A phenylalanine on one of the target's strands lies where two helices of an 80-residue minibinder meet it. The target is a PemK-like, MazF-like toxin of a type II toxin-antitoxin system from Pedobacter.

Target sequence: MNNPNIEANKGDILWSNNNLNKSGRTAHYMVFMKPYDKHYFVGAMITHSKKFDNLPLEESYLKKTDSFGKGHKVVYDNSLVVSQPLFKKLDWQPFEKVGELTAEGIAFIEKHILGSAPGFYYDNV

Starting binder: GMTFVEMMEFLFSHADPDEEERLRRAYEAFAEAFMEMASAPDDTSEEEDERLASRYRAAKSEFFSLARDFLRRHGLSLSQ

The predicted pose of the binder on its target:
């Protein structure tokens, strides 16, 4: 079944603050890559943490402006991506679109995040 | 070898309802622990880093134990 409750395109950068009040955790920017089912979408988490094997993004991976020339709320700011794909729970809705990846950024996520091996091979902890 | 996304898609498309719920709960605990650890500020204390890592290791062990056993029963392996 498609995910009828999320309207997003591949490469959209999303944000939600719904979990802030529930657990005290900070909301994170997330790249939407594809719908999955009624529980999740598939994507990747953006961070500024340089710990662990987080992968640096490049300035060319994030768009500065939308198709109308208006600046995105989220642009490149020394951003990294967590190296493992995220199946993000939809109960964090609503999501707000706050930015977009370029085609280069999308290809990077597809190759290095969605194409990554399961966590057995990655154990820095 | 199988990618993480392919593994997840296999787990959730082939598990019966009870096993699917168990896998989803374990995955969600693992994902939450991983996100918290992987996004911790660079100046996080050594004590707090160890707490985050300990929680992560426990949740990772539980989820991947379930995933590995499930895949093995279906003739698949994560050992590469």
């Amino acid at each position: 079944m498609n995910n009828p409750n999320i309207e997003a395109n591949k490469g959209d950068i999303l944000w939600s603050n719904n979990n802030l009040n529930k657990s005290g955790r900070t909301a994170h920017y997330m790249v939407f890559m594809k719908p999955y089912d009624k529980h999740y979408f598939v994507g990747a988490m953006i961070t500024h943490s340089k710990k662990f094997d987080n992968l640096p993004l490049e300035e060319s991976y994030l768009k500065k402006t939308d198709s109308f020339g208006k600046g995105h709320k989220v642009v490149y700011d020394n951003s990294l991506v967590v190296s493992q794909p995220l199946f993000k729970k939809l109960d964090w809705q609503p999501f707000e679109k706050v930015g977009e990846l370029t085609a280069e950024g999308i290809a990077f996520i597809e190759k290095h995040i969605l194409g990554s091996a399961p966590g057995f091979y990655y154990d820095n902890v | 070898g199988m990618t993480f996304v392919e593994m997840m898609e296999f787990l959730f498309s082939h598990a019966d309802p009870d096993e699917e719920e168990r896998l989803r709960r374990a995955y969600e605990a693992f994902a939450e622990a991983f996100m918290e650890m992987a996004s911790a500020p660079d100046d996080t204390s050594e004590e707090e880093d160890e707490r985050l890592a300990s929680r992560y290791r426990a949740a990772k062990s539980e989820f991947f134990s379930l995933a590995r056993d499930f895949l093995r029963r279906h003739g698949l392996s994560l050992s590469q």

That residue is the target's Phe87. Each mutant below alters the binder and is compared with the working design, the best so far. All structures and outcomes are computed predictions, untested by experiment.

## Mutant 1

What does Tyr27→Val + Leu78→His do, in helix 2 and the binder's tail?

Result: It ranks far worse and is discarded. Tyr27 lies against the target's Phe87 and hydrogen-bonds to its backbone; valine, with neither ring nor hydroxyl, only grazes target Tyr40. His78 also gives up leucine's contact with target Phe120, so either loss could be responsible.

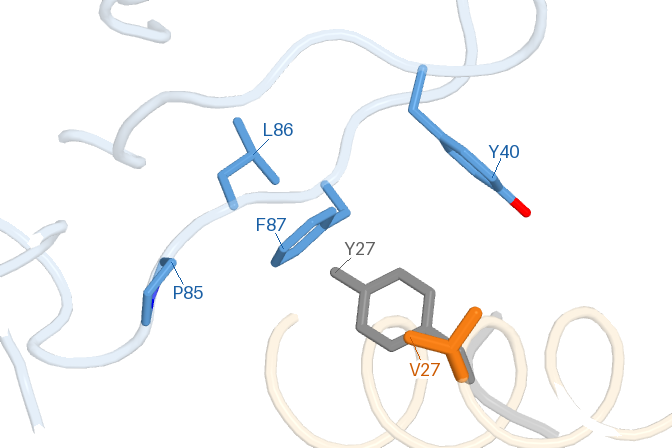
Tyr27→Val, with the old side chain gray, the new one orange, and target residues Tyr40, Pro85, Leu86 and Phe87 blue. Only one of the repeated predictions is pictured each time, with dashes for its possible hydrogen bonds; the text counts only contacts that most of the models share.

## Mutant 2

How does Val5→Ser + Arg68→Ala fare, in helices 1 and 3?

Result: It is predicted to weaken binding greatly. Val5 nestles among the target's Pro85, Phe87 and Leu114, a nonpolar patch that small, polar serine probably covers poorly. Ala68 also loses arginine's packing against target Phe120. The starting design stays.

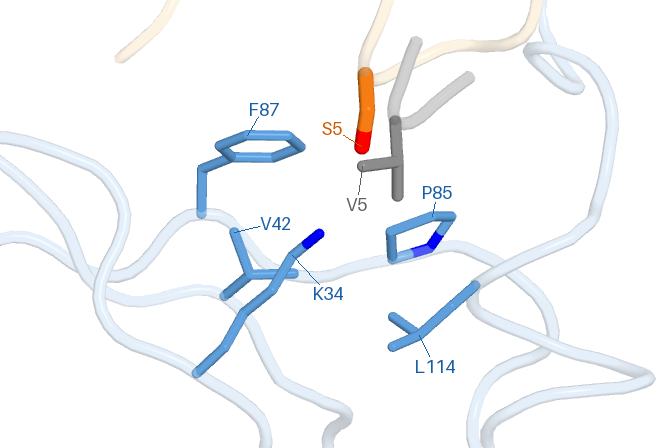
Val5→Ser beside the target's Pro85, Phe87 and Leu114.

## Mutant 3

What follows from Glu28→Asp + Asp42→Ile, in helix 2 and the loop after it?

Result: The rank is about the same, and neither mutation is kept. The shorter Asp28 still hydrogen-bonds to target Tyr40 and touches target Lys89. Isoleucine cannot replace Asp42's hydrogen bond to the backbone of target Lys50, and neighboring loop bonds vanish too, at no evident net cost.

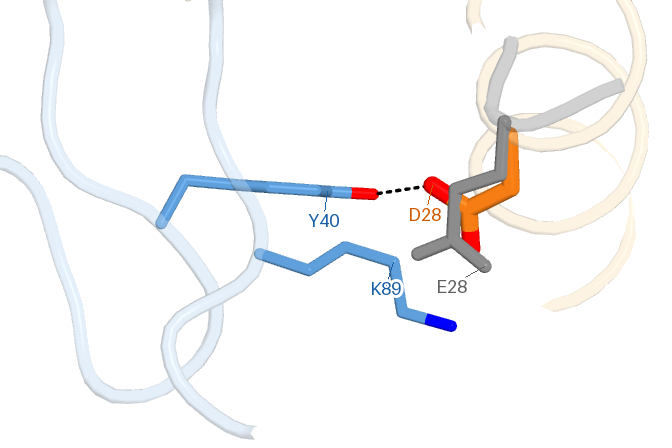
Glu28→Asp with the target's Tyr40 and Lys89.

## Mutant 4

Where does Glu32→Leu + Lys60→Arg rank, with changes in helices 2 and 3?

Result: It is roughly level with the working design, which stays. Leu32 reaches target Thr26, where glutamate has no steady partner. Arg60 preserves the positive charge and the salt bridge to target Asp123, but loses a hydrogen bond to the backbone of target Gly119. Gain and loss may cancel.

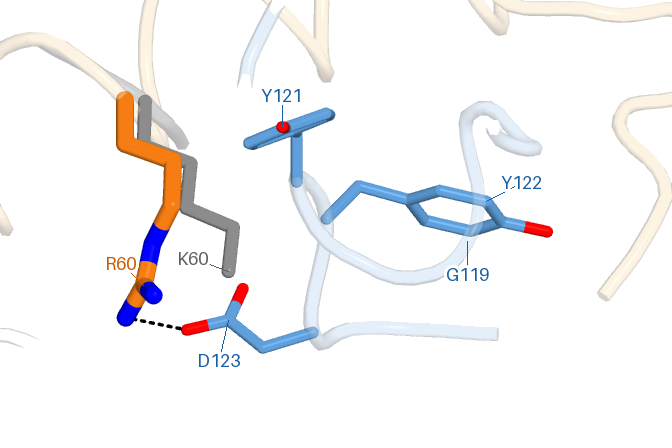
Lys60→Arg near the target's Gly119 and Asp123.

## Mutant 5

What is the effect of Met8→Leu + Met35→Asp, in helices 1 and 2?

Result: Predicted binding weakens sharply, and the pair is dropped. Leu8 still meets target Phe87. Met35 rests on the target's Met45 and Leu86, whereas aspartate reaches only Met45. A short, charged group on this greasy surface is the likelier cause, though it is not tested alone.

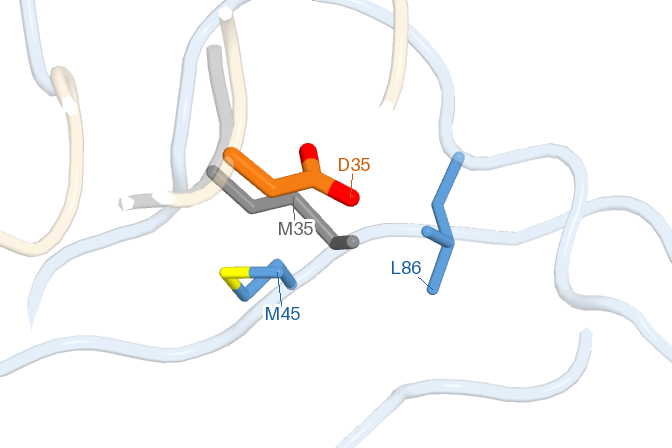
Met35→Asp with the target's Met45 and Leu86.

## Mutant 6

What happens with Glu32→Arg + Leu78→Arg, in helix 2 and the tail?

Result: This mutant ranks worse and is set aside. Position 32 has no lasting contact before or after, while Arg78 loses leucine's packing on target Phe120. Binder Met35 also parts from target Leu86. Together with mutant 1, this suggests that the tail prefers a nonpolar residue at 78.

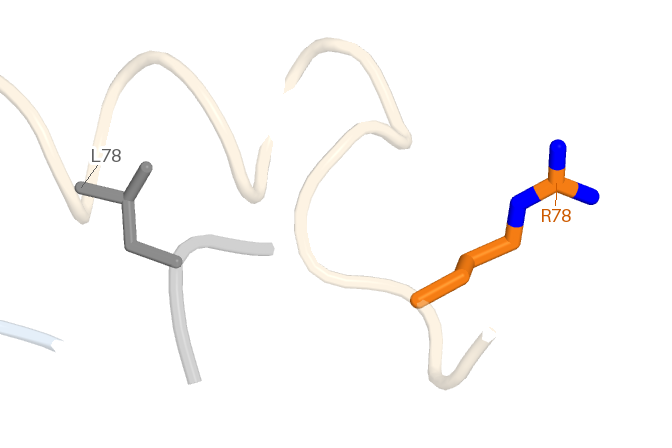
Leu78→Arg, with the old binder laid onto the new pose and no target residue near enough to draw.

## Mutant 7

How does Phe12→Gln + Ala40→Glu compare, in helix 1 and the loop after helix 2?

Result: It is predicted to weaken binding and is not kept. Phe12 sits against the target's Tyr36 and Tyr40; glutamine leaves Tyr40 and hydrogen-bonds to the target's Tyr36 and Asp37. Binder Glu40 adds a salt bridge to target Lys51, but binder Arg24 loses its bridge to Asp37. The new polar contacts apparently do not repay the losses.

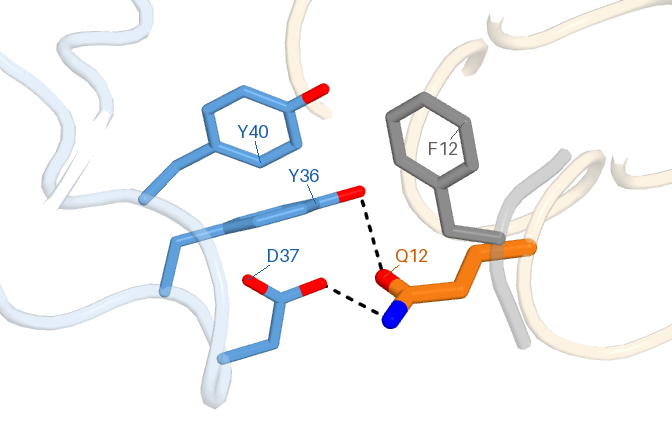
Phe12→Gln among the target's Tyr36, Asp37 and Tyr40.

## Mutant 8

What comes of Phe34→His + Asp42→Trp, in helix 2 and the following loop?

Result: Predicted binding is essentially unchanged, so the working design stands. His34 keeps phenylalanine's contact with target Val82 but not with target Gln84. Trp42 finds no steady partner, again suggesting that Asp42's bond to target Lys50 is dispensable.

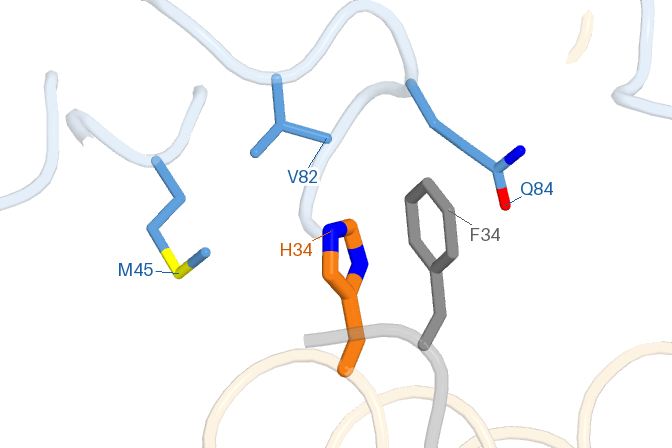
Phe34→His near the target's Met45, Val82 and Gln84.

## Mutant 9

What does Glu28→Asp + Asp42→Asn do, in the same helix and loop?

Result: It ranks better and becomes the working design. Asp28 keeps the hydrogen bond to target Tyr40 and forms a salt bridge with target Lys89. Asn42 bonds to the backbone of target His48 as well as Lys50. Mutant 3 differs only in having isoleucine at 42, so asparagine accounts for the gap between them, plausibly because its amide both donates and accepts hydrogen bonds.

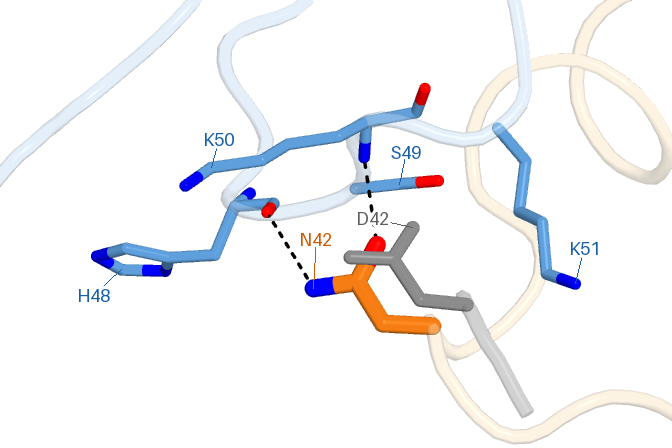
Asp42→Asn beside the target's His48, Ser49, Lys50 and Lys51.

## Mutant 10

How does Ala38→Gly + Ser61→Ala fare, near the end of helix 2 and in helix 3?

Result: It is predicted to strengthen binding, and both mutations are carried forward. Without its methyl group, position 38 stops touching the target's Phe52 and Val82; its backbone keeps a bond to target Asn54 and trades target Ser49 for Thr47. Nearby, binder Phe34 gains target Leu86, and binder Met37 gains target Tyr121. Glycine may let the helix settle more snugly, although position 61, with no steady contact either way, could help indirectly.

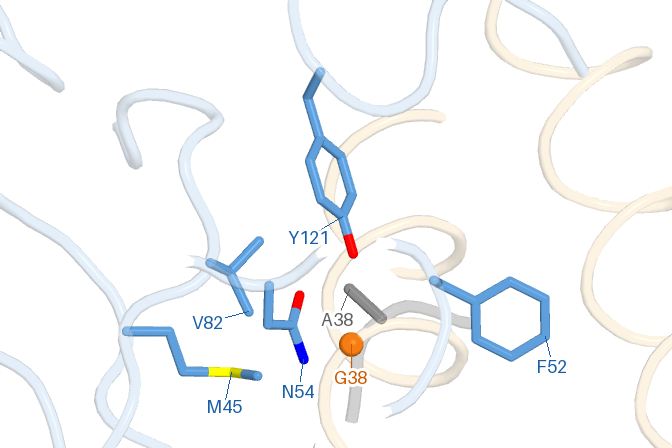
Ala38→Gly with the target's Phe52, Asn54, Val82 and Tyr121.

## Mutant 11

Where does Phe34→Leu + Thr44→Ala rank, altering helix 2 and the following loop?

Result: It about ties the working design and is not adopted. Leu34 retains the target's Gln84 and Tyr121 while exchanging Leu86 for Val82, so a ring seems optional here. Ala44 loses threonine's side-chain hydrogen bond to target Lys51 but keeps the backbone one.

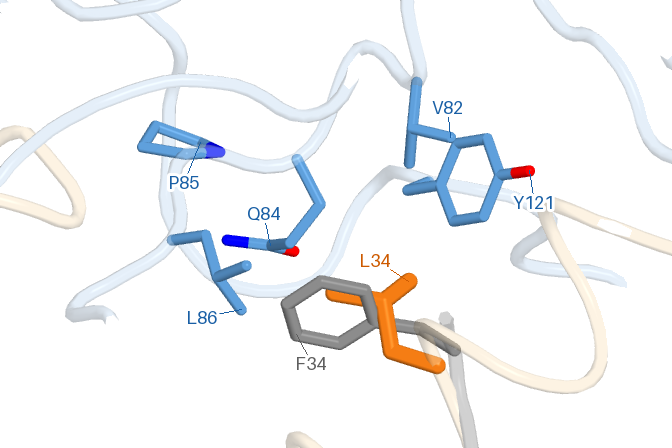
Phe34→Leu among the target's Val82, Gln84, Leu86 and Tyr121.

## Mutant 12

What follows from Thr3→Ile + Gly38→Arg, near the N-terminus and in helix 2?

Result: The pair ranks worse and is dropped. Ile3 touches target Gly115 as threonine does. Arg38 gains a salt bridge to target Asp53 and a side-chain bond to target Asn54, but glycine's backbone bonds disappear. Its bulk probably keeps the helix from sitting close.

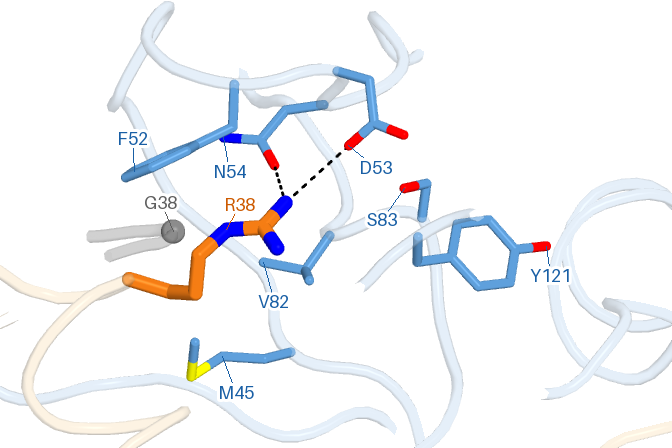
Gly38→Arg near the target's Phe52, Asp53, Asn54 and Val82.

## Mutant 13

What happens with Glu9→Lys + Phe30→Tyr, in helices 1 and 2?

Result: It ranks far worse and is discarded. The binder cannot be placed reliably, so its new contacts are unknown. In the working design, Glu9 pairs with target Lys34 and Phe30 leans on target Gln84. Reversing the charge at 9 may turn attraction into repulsion, but a role for the tyrosine cannot be excluded.

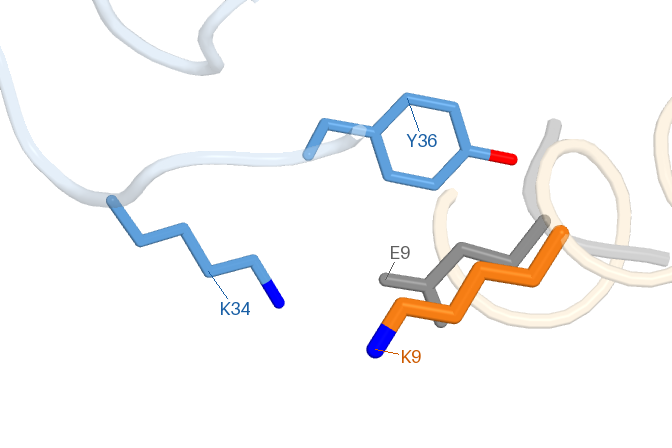
Glu9→Lys, laid onto the earlier design's pose, with the target's Lys34 and Tyr36.

## Mutant 14

How does Phe34→Met + Asn42→Gln compare, in helix 2 and the following loop?

Result: Binding is predicted to be much weaker, so the working design stays. Met34 swaps target Tyr121 for Val82. Gln42, one carbon longer than asparagine, loses the bonds to the backbone of the target's His48 and Lys50. Earlier changes at both positions are tolerated, so the damage may reflect a wider shift: binder Met37 leaves the target's Tyr121 and Tyr122, and binder Gly38 loses target Asn54.

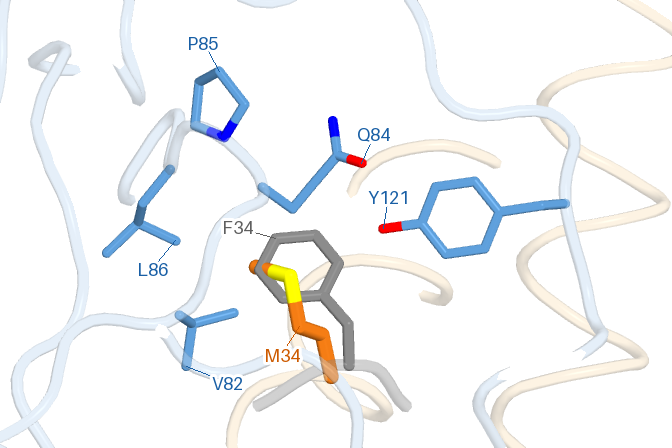
Phe34→Met with the target's Val82, Gln84, Leu86 and Tyr121.

## Mutant 15

What is the effect of Met35→Lys + Gly38→Glu, both in helix 2?

Result: It ranks worse and is not kept. Lys35 abandons the target's Met45 and Leu86 and brings a like charge near target Lys88. Glu38 replaces glycine's backbone bonds with side-chain bonds to the target's His28, Thr47, Ser49 and Asn54. Repulsion, lost packing or crowding may outweigh these.

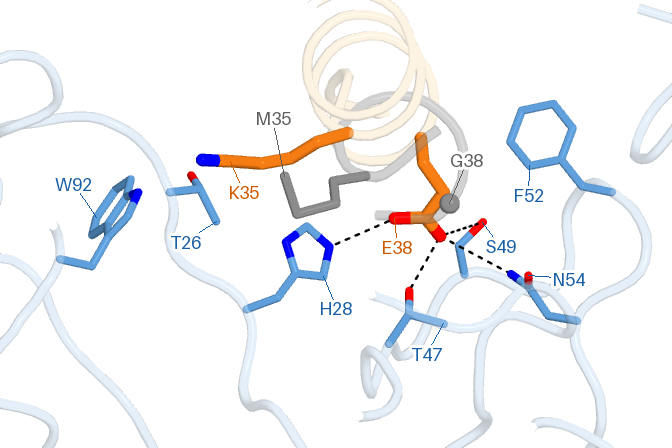
Met35→Lys + Gly38→Glu near the target's His28, Thr47, Ser49 and Asn54.

## Mutant 16

What comes of Phe12→Tyr + Ser39→Phe, in helices 1 and 2?

Result: It is predicted to weaken binding and is set aside. Tyr12 keeps the contacts with the target's Tyr36 and Tyr40, and Phe39 presses on the target's His28, Met45 and Thr47, which serine only brushes. The contacts do not explain the decline.

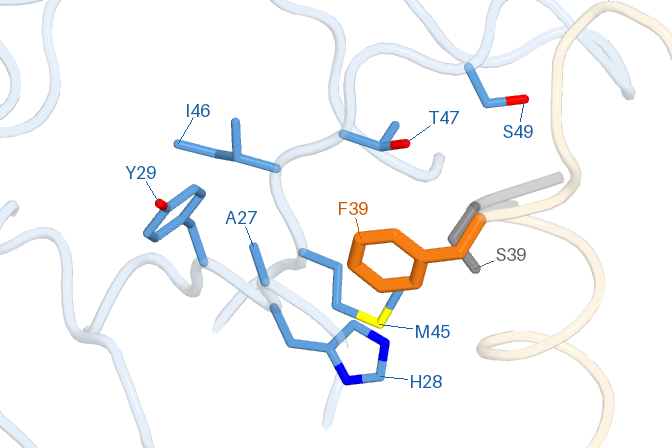
Ser39→Phe beside the target's His28, Met45 and Thr47.

## What the target wants

The best design is mutant 10, carrying Glu28→Asp + Ala38→Gly + Asp42→Asn + Ser61→Ala. It ranks far better than the start, and its interface is predicted with confidence.

Final binder: GMTFVEMMEFLFSHADPDEEERLRRAYDAFAEAFMEMGSAPNDTSEEEDERLASRYRAAKAEFFSLARDFLRRHGLSLSQ

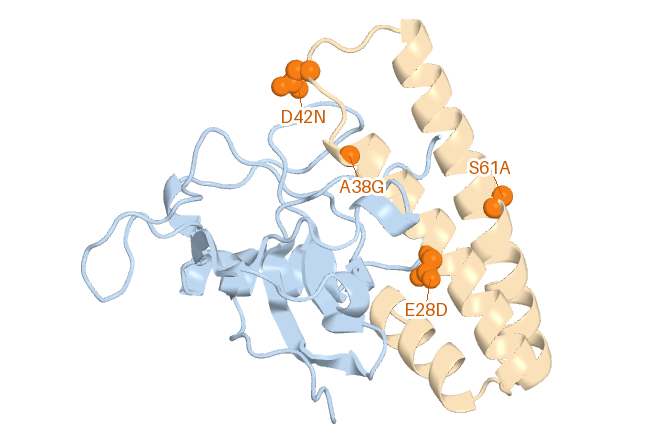
The final complex, with the target pale blue, the binder pale orange, and side chains that differ from the start as orange spheres.

The predictions favor nonpolar cover for the target's strands. Binder Phe4, Val5, Met8 and Tyr27 surround target Phe87, binder Phe12 meets the target's Tyr36 and Tyr40, and binder Met35 covers the target's Met45 and Leu86. Binder Phe64 and Leu78 extend this cover to target Pro118. Around it they favor complementary charges, with binder Glu9, Arg24 and Asp28 facing the target's Lys34, Asp37 and Lys89, respectively.

Along the target's loop from Thr47 to Asn54, they favor hydrogen bonds involving the backbone, with glycine at binder position 38 and asparagine at 42. Binder position 34 appears more permissive, accepting histidine or leucine in the pairs tried.

Because the mutations come in pairs, the cautions are inferences. The predictions disfavor charge at binder position 35, bulk at 38, a positive charge at 9, polar residues at 5 or 78, and loss of the ring at 12 or 27. Added contacts alone do not ensure a better rank.